# Nanobody changes at the surface of cytochrome b

The target is cytochrome b from the Rhizobium/Agrobacterium group.

Target sequence: METVVYGFQISPDFDDEFVFAATQERCQEECVQHRNDILTSSDQYGAHNPLGAMAIYRFTLKSLSTNELLTVLNDEHLDLLKNAVVERKLVAVVAE

Starting nanobody, numbered sequentially rather than by an antibody scheme: QVQLQESGGGLVQAGGSLRLSCAVSGSVSRPVIMDWYRQAPGKQRELVASLISSSNPSYADSVKGRFTITRDNAKNTVYLQMNSLKPEDTAVYYCHAVRYTYRRGYSPENYWGQGTQVTVSS

Backbone model:
């Protein structure tokens, strides 16, 4: 049985680092909150930098073998991209 | 553990140039925001340049047109190119980074380097 999760880019510059959520709606809400946190931090300088668009992907995960699960569990970041993802589809973009 | 190490500071004549580097180590998760601050003797620490996305840097008015911040994501390093240096640029320069991780409840994590001295003589 395959599992689906959603992930947003943590930075518009990174195509290999995401924050995951169980639904597209929740993922988009968390992406919006994350973007606001970045802009608030940047705003303390009096600068209002445009923040690039961040993609929302739907990830399909394979069932993990015991060895694969141990690899994920022992990884500092629990890296699903390396160990579990069989498909990634762009489903939304969050922009200002 | 994220560690920031600045390098490239030193003594330079007015009108000269320096390039500061800040290497980020100790984490597989890259900081989203990378900044340079400076602190001159007897003054408060002030922001010099900020980089969120490689194409959208921002600068303090006092350094616009003279300083350039860039980022090499492959090396996880940020640079500050400082041209047309003035005695007023004399300060300790600090690298600052903001990391976001899911493991810490969505709070930003701030990291600072130890600083590198830049001295501009007249």
């Amino acid at each position: 049985m395959e599992t689906v999760v959603y992930g947003f880019q943590i930075s518009p510059d990174f195509d290999d680092e995401f924050v995951f959520a169980a639904t597209q709606e929740r993922c988009q809400e968390e992406c919006v909150q994350h973007r606001n946190d970045i802009l608030t931090s940047s705003d303390q300088y009096g600068a209002h930098n445009p923040l690039g668009a961040m993609a929302i992907y739907r990830f399909t995960l394979k069932s993990l073998s015991t060895n694969e699960l141990l690899t994920v569990l022992n990884d500092e970041h629990l890296d699903l991209l390396k160990n579990a993802v069989v498909e990634r589809k762009l489903v939304a973009v969050v922009a200002e | 553990q994220v560690q920031l190490q600045e390098s490239g500071g030193g003594l330079v004549q007015a009108g000269g140039s320096l390039r500061l580097s800040c290497a980020v180590s100790g984490s597989v998760s890259r900081p989203v925001i990378m900044d340079w601050y400076r602190q001159a003797p007897g003054k408060q620490r002030e922001l010099v340049a900020s980089l969120i996305s490689s194409s959208n840097p921002s600068y303090a008015d006092s350094v616009k047109g003279r300083f350039t911040i860039t980022r090499d994501n492959a090396k996880n390093t940020v640079y500050l190119q400082m041209n047309s240096l003035k005695p007023e640029d004399t300060a300790v320069y600090y690298c600052h980074a903001v990391r976001y991780t899911y493991r810490r409840g969505y709070s930003p994590e701030n990291y600072w380097g130890q600083g590198t001295q830049v001295t501009v003589s007249s």

All structures and binding effects described here are computed, and none has been tested experimentally.

## CDR1, CDR2 and the target's acidic loop

Round 1. Given Ser29Glu, the model expects essentially unaltered binding, so the starting design remains the reference. Serine and glutamate at this CDR1 position both just graze the target's Glu17, which may be why the added charge matters little. The binder's Arg30 loses a backbone hydrogen bond to Glu17, while its Ser53 gains contact with target Asp13.

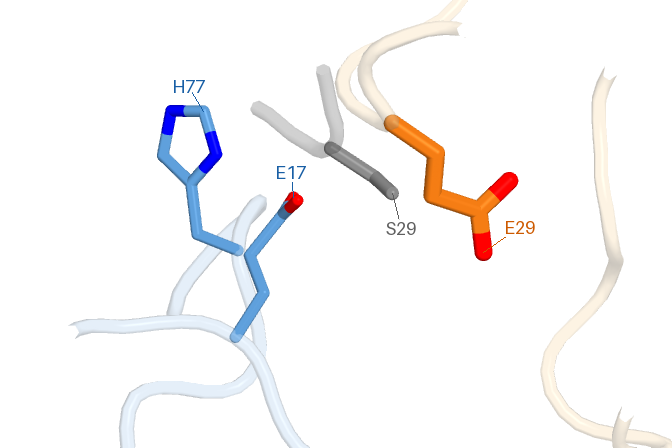
Ser29Glu near target Glu17 and His77, with the old side chain in gray, the new one in orange and target residues in blue. Dashes in these pictures mark polar contacts in a single prediction; some don't hold up in repeat predictions, and the text doesn't count them.

Round 2. Carrying Ser27Arg in CDR1 and Ser53Ile in CDR2, the binder is predicted to bind worse than the reference. Ser27 lightly touches target His77, and Ser53 lies at the edge of target Pro12 and Asp13. The model cannot place the variant reliably, so there are no new contacts to read, and either change could be responsible.

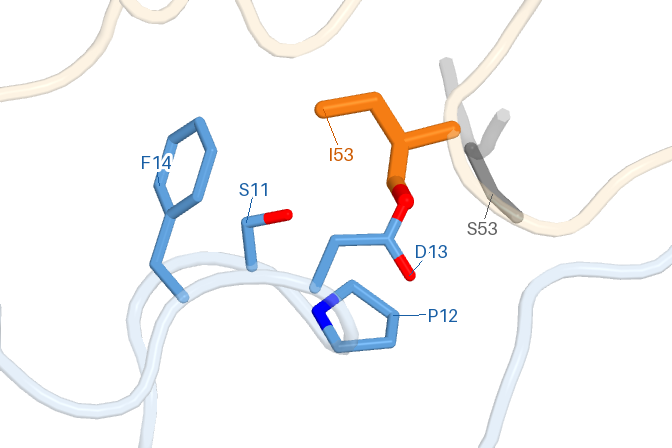
Ser53Ile beside target Ser11, Pro12, Asp13 and Phe14.

Round 3. The variant with Arg30Phe and Ser53Leu is expected to show weaker binding than the reference. Again no dependable complex emerges. The binder's Arg30 lies against target Phe14 and forms salt bridges with Asp16 and Glu17, which phenylalanine cannot do. That is a plausible cost, though the larger leucine at 53 may contribute.

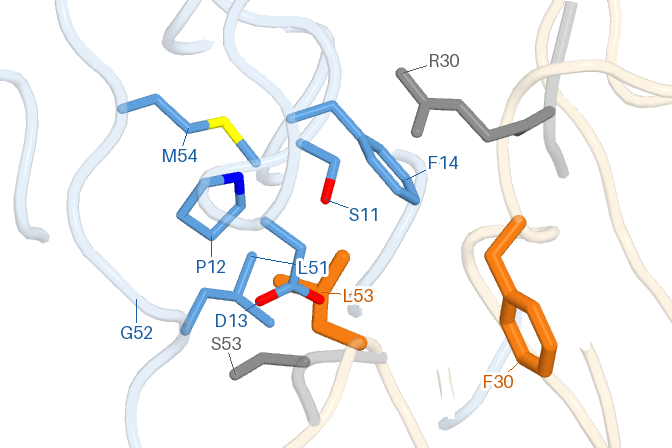
Ser53Leu and Arg30Phe, with target Pro12, Asp13, Phe14 and Leu51.

Round 4. In this binder, Asp35Tyr leaves predicted binding about the same and is not kept. The CDR1 aspartate has no steady partner, whereas tyrosine reaches target Tyr45 and Ala47. The binder's Arg71 and Asn73 also pick up polar contacts with target Asp13. The contacts do not explain why these additions bring no gain.

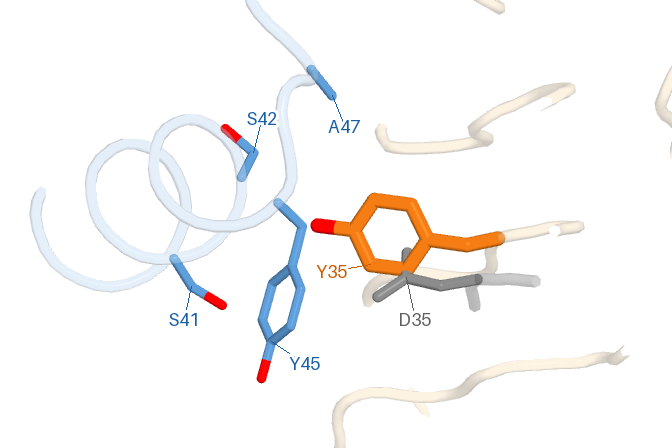
Asp35Tyr near target Ser41, Ser42, Tyr45 and Ala47.

Round 5. Given Arg30Leu alone, the model expects diminished binding. It finds no settled arrangement for the complex. Leucine might still cover target Phe14, but it offers no charge to Asp16 and Glu17. With the position now isolated, I infer that this acidic loop needs the arginine's charge and reach.

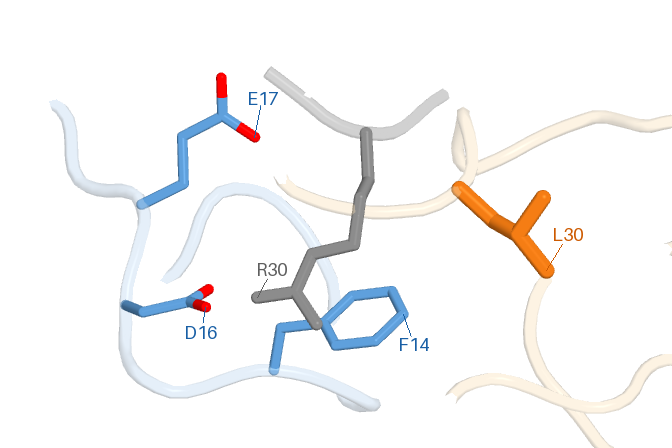
Arg30Leu facing target Phe14, Asp16 and Glu17.

## The target's helix and the loops beside it

Round 6. With Ser50Arg in CDR2 and Tyr100Asn in CDR3, the binder is predicted to bind worse than the reference. Ser50 only brushes target Asn49, while Tyr100 rests on the target's helix at His34, Asp37 and Ile38. The variant has no reliable bound structure. Losing the ring could uncover the helix, or arginine could crowd its site; this pair cannot tell us which.

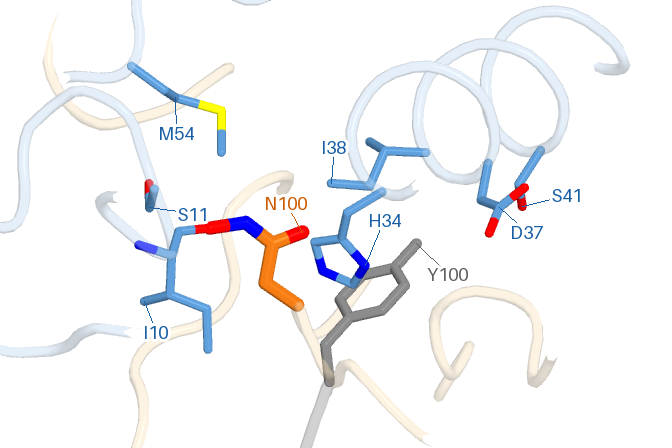
Tyr100Asn at target His34, Asp37, Ile38 and Ser41.

Round 7. The variant with Ile33Leu and Ser53Asp is expected to bind on par with the reference, which stays in place. In CDR1, Leu33 gives up isoleucine's contact with target Ile38 and only skims Ser41 and Ser42. Asp53 leans on target Pro12 and hydrogen-bonds to the Gly52 backbone, but brings its negative charge close to Asp13. Gains and losses may cancel.

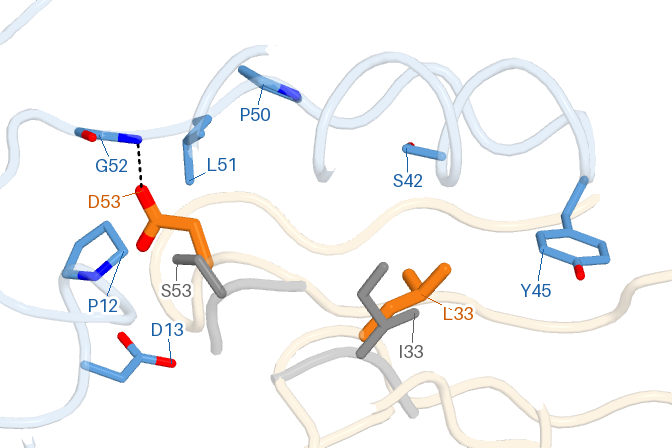
Ser53Asp and Ile33Leu, with target Pro12, Asp13, Ser42 and Gly52.

Round 8. Tyr100Phe boosts predicted binding by a large margin, and this variant becomes the reference. The ring meets the same target residues as before: His34, Asp37 and Ile38. Elsewhere, the binder's Ile33 settles against target Ser41 and Ser42, and its Ser50 gains a backbone hydrogen bond with target Asn49. Burying a hydroxyl without a good partner is costly, so removing it may let the ring and its neighbors seat better. The ring's contacts alone do not explain so large an effect.

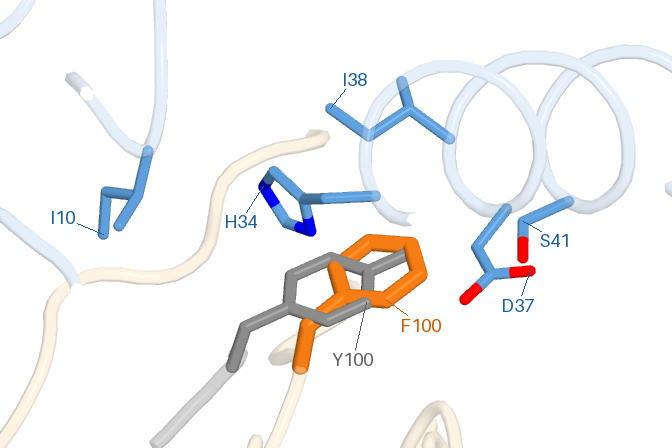
Tyr100Phe against target Ile10, His34, Asp37, Ile38 and Ser41.

Round 9. Given Tyr102Phe, the model expects little difference in binding, and the reference is unchanged. This CDR3 ring keeps target Val19 and His34 and trades Phe8 for Ile10, while the binder's Ser50 loses a hydrogen bond to target Asn49. Either ring appears to suit this largely nonpolar patch.

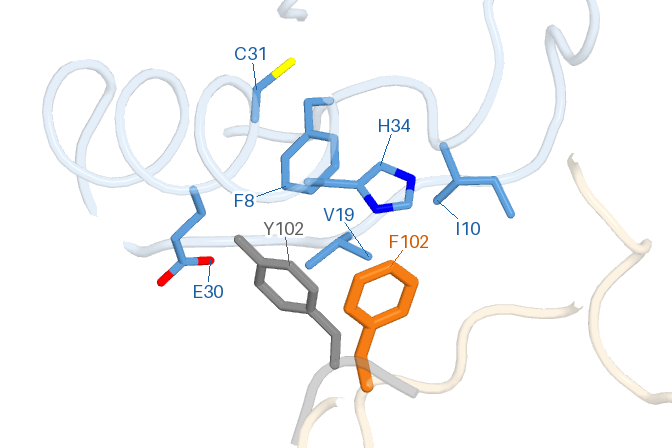
Tyr102Phe among target Phe8, Ile10, Val19 and His34.

Round 10. Carrying Ser50Leu together with Tyr102Phe, the binder is predicted to bind worse than the reference. Leu50 exchanges serine's hydrogen bonds with target Asn49 for contact with Ser42, and Phe102 retains only target Val19. The binder's Ile52 and Asn56 also slip off target Asn49 and Pro50, respectively. Since Tyr102Phe alone is predicted to be neutral, leucine is the likelier cause, perhaps by displacing CDR2.

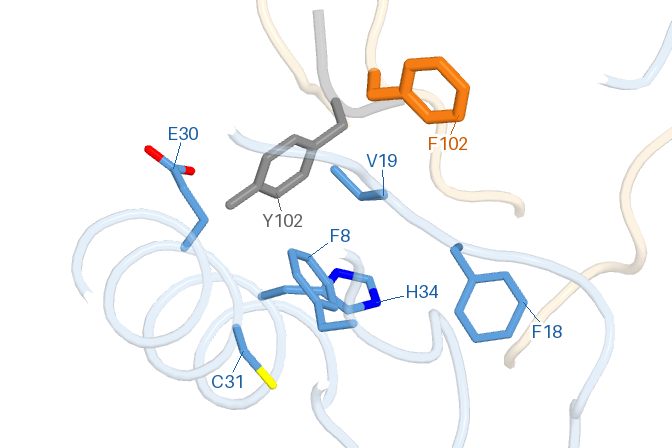
Tyr102Phe with target Phe8, Phe18, Val19 and His34.

Round 11. The Ser50Gln variant is expected to bind about as well as the reference, and it is not carried forward. Glutamine also gives up the hydrogen bonds to target Asn49, making only glancing contact there and at Ser42 and Asp43. The binder's Tyr37 and His96 lose touch with target Tyr45. Those hydrogen bonds therefore look dispensable, and leucine's trouble may lie in its nonpolar, branched shape.

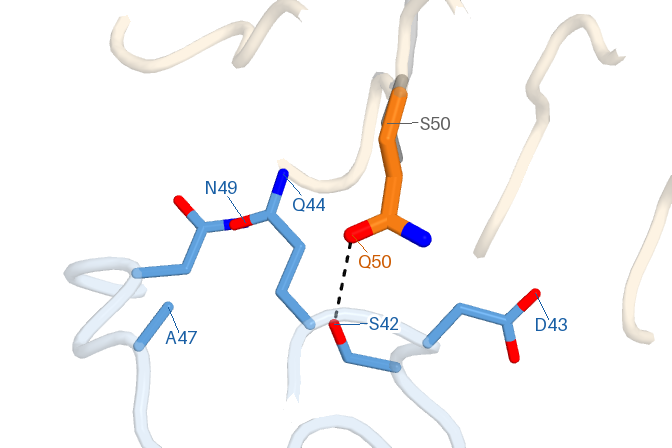
Ser50Gln near target Ser42, Asp43 and Asn49.

Round 12. In this binder, Pro57Thr improves predicted binding, and it joins Phe100 in the new reference. The CDR2 proline hardly reaches target Asn49, whereas threonine makes a backbone hydrogen bond with it. The framework contacts also rearrange: the binder's Tyr37 leaves target Tyr45 to hydrogen-bond with Asp43, and its Leu47 gains a backbone hydrogen bond with Tyr45. Replacing proline frees an amide NH and relaxes the backbone, either of which could improve the fit.

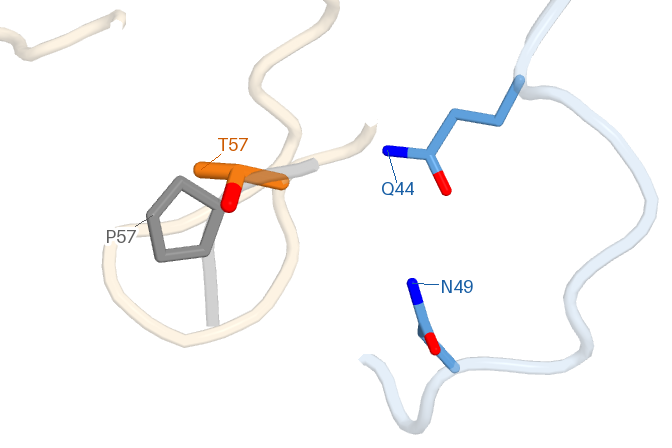
Pro57Thr beside target Gln44 and Asn49.

## Around the target's strands and helix

Round 13. Given Ser29Lys and Tyr102Phe, the model expects improved binding, and both changes enter the reference. Where serine just grazes target Glu17, lysine extends along Ile10, Glu17 and Val19. Phe102 loses tyrosine's hydrogen bond to target His34 but keeps contact with it and Val19, and adds Phe8 and Ile10. Lysine's long hydrocarbon stem and positive tip plausibly suit this nonpolar, acid-edged surface. Tyr102Phe was predicted to be neutral in an earlier background, but lysine is never tested alone, so the credit stays with the pair.

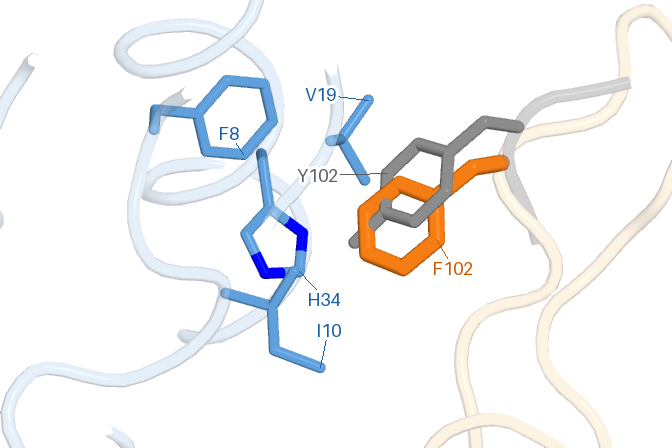
Tyr102Phe beside target Phe8, Ile10, Val19 and His34.

Round 14. With Ile52Leu, the binder is predicted to bind like the reference, so isoleucine stays. Both isomers at this CDR2 position contact target Ile38, Ser42 and Leu51, and leucine adds Gln44. The site seems to accept nonpolar bulk with either branching pattern.

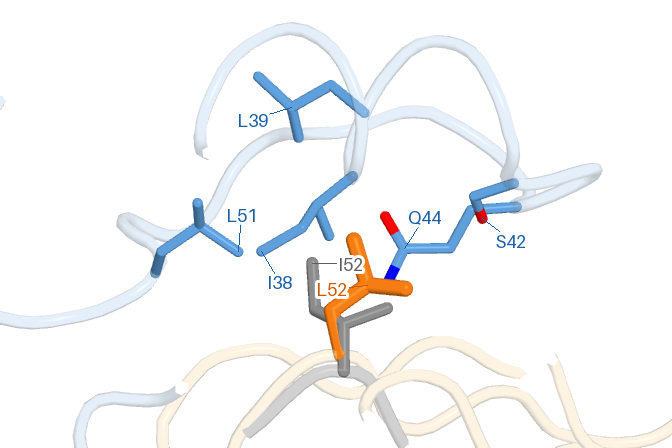
Ile52Leu among target Ile38, Ser42, Gln44 and Leu51.

Round 15. The Phe102Ala variant is expected to show weaker binding than the reference. Alanine keeps only target Val19, letting go of Phe8, Ile10 and His34, and the binder's Ile52 loses target Ile38. A new salt bridge from the binder's Arg104 to target Glu30 does not make up the difference. A methyl group is probably too small to cover the patch that either ring fills.

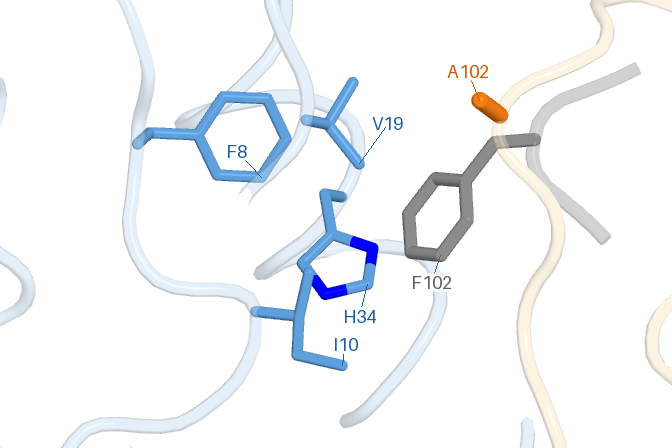
Phe102Ala facing target Phe8, Ile10, Val19 and His34.

Round 16. Together, Val28Leu and Arg30Gly reduce predicted binding. In CDR1, Leu28 stays at the fringe of target Glu17, just as valine does. Gly30 loses the salt bridges to target Asp16 and Glu17 and most of the contact with Phe14, and the binder's Lys29 comes off target Ile10. The changes are not separated, but the result with Arg30Leu points to the missing arginine.

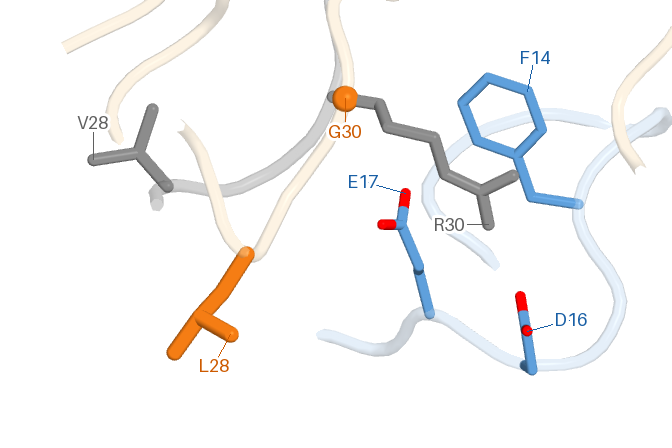
Arg30Gly and Val28Leu near target Phe14, Asp16 and Glu17.

Round 17. Given Val98Ile, the model expects much the same binding, and the reference stands. The extra carbon at this CDR3 position turns a light touch on target Ser41 into firmer contact. A small polar partner probably offers little nonpolar surface to bury.

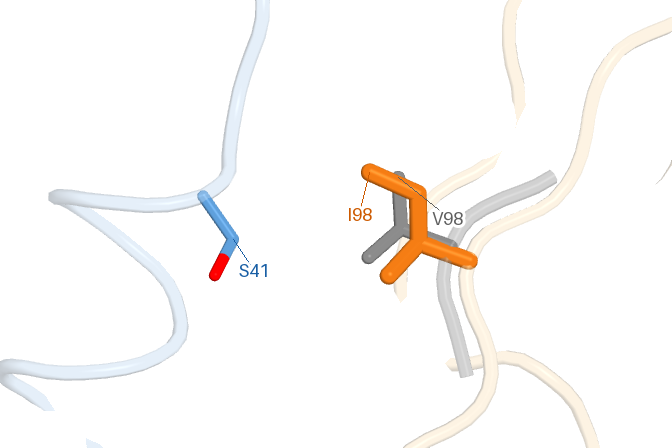
Val98Ile next to target Ser41.

## The whole interface

The best design is the reference from round 13, carrying Ser29Lys, Pro57Thr, Tyr100Phe and Tyr102Phe. It is predicted to bind far better than the starting nanobody, with a confidently modeled interface.

Final sequence: QVQLQESGGGLVQAGGSLRLSCAVSGSVKRPVIMDWYRQAPGKQRELVASLISSSNTSYADSVKGRFTITRDNAKNTVYLQMNSLKPEDTAVYYCHAVRFTFRRGYSPENYWGQGTQVTVSS

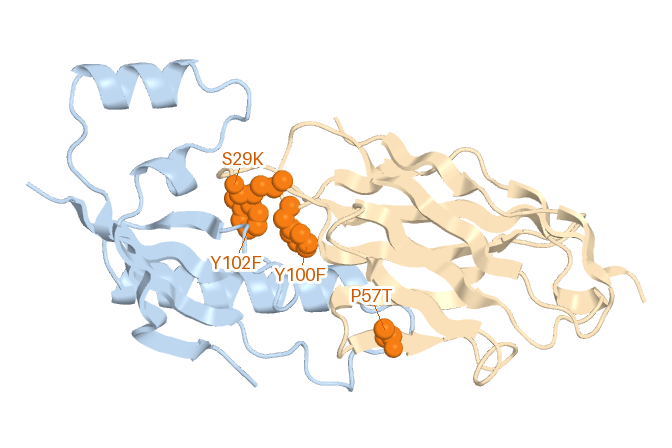
The final complex, with the target in pale blue, the binder in pale orange and the side chains that differ from the start as orange spheres.

The predictions favor two aromatic anchors in CDR3. Binder position 100 does best with phenylalanine against the target's His34, Asp37 and Ile38. Position 102 needs a ring, apparently with or without a hydroxyl, over the target's Phe8, Ile10, Val19 and His34.

In CDR1, they favor Arg30 facing target Asp16 and Glu17, with Lys29 alongside, at least when paired with Phe102. In CDR2, they accept isoleucine or leucine at 52 against target Ile38 and Leu51, and serine or glutamine at 50. They prefer threonine to proline at 57, although its hydrogen bond to target Asn49 is not seen in the final model.

The predictions argue against removing Arg30 or shrinking residue 102. Leucine or arginine at 50, isoleucine or leucine at 53, arginine at 27 and asparagine at 100 also deserve caution, though each appears only in a pair. Simply adding contact at 35 or 98 brings no predicted gain.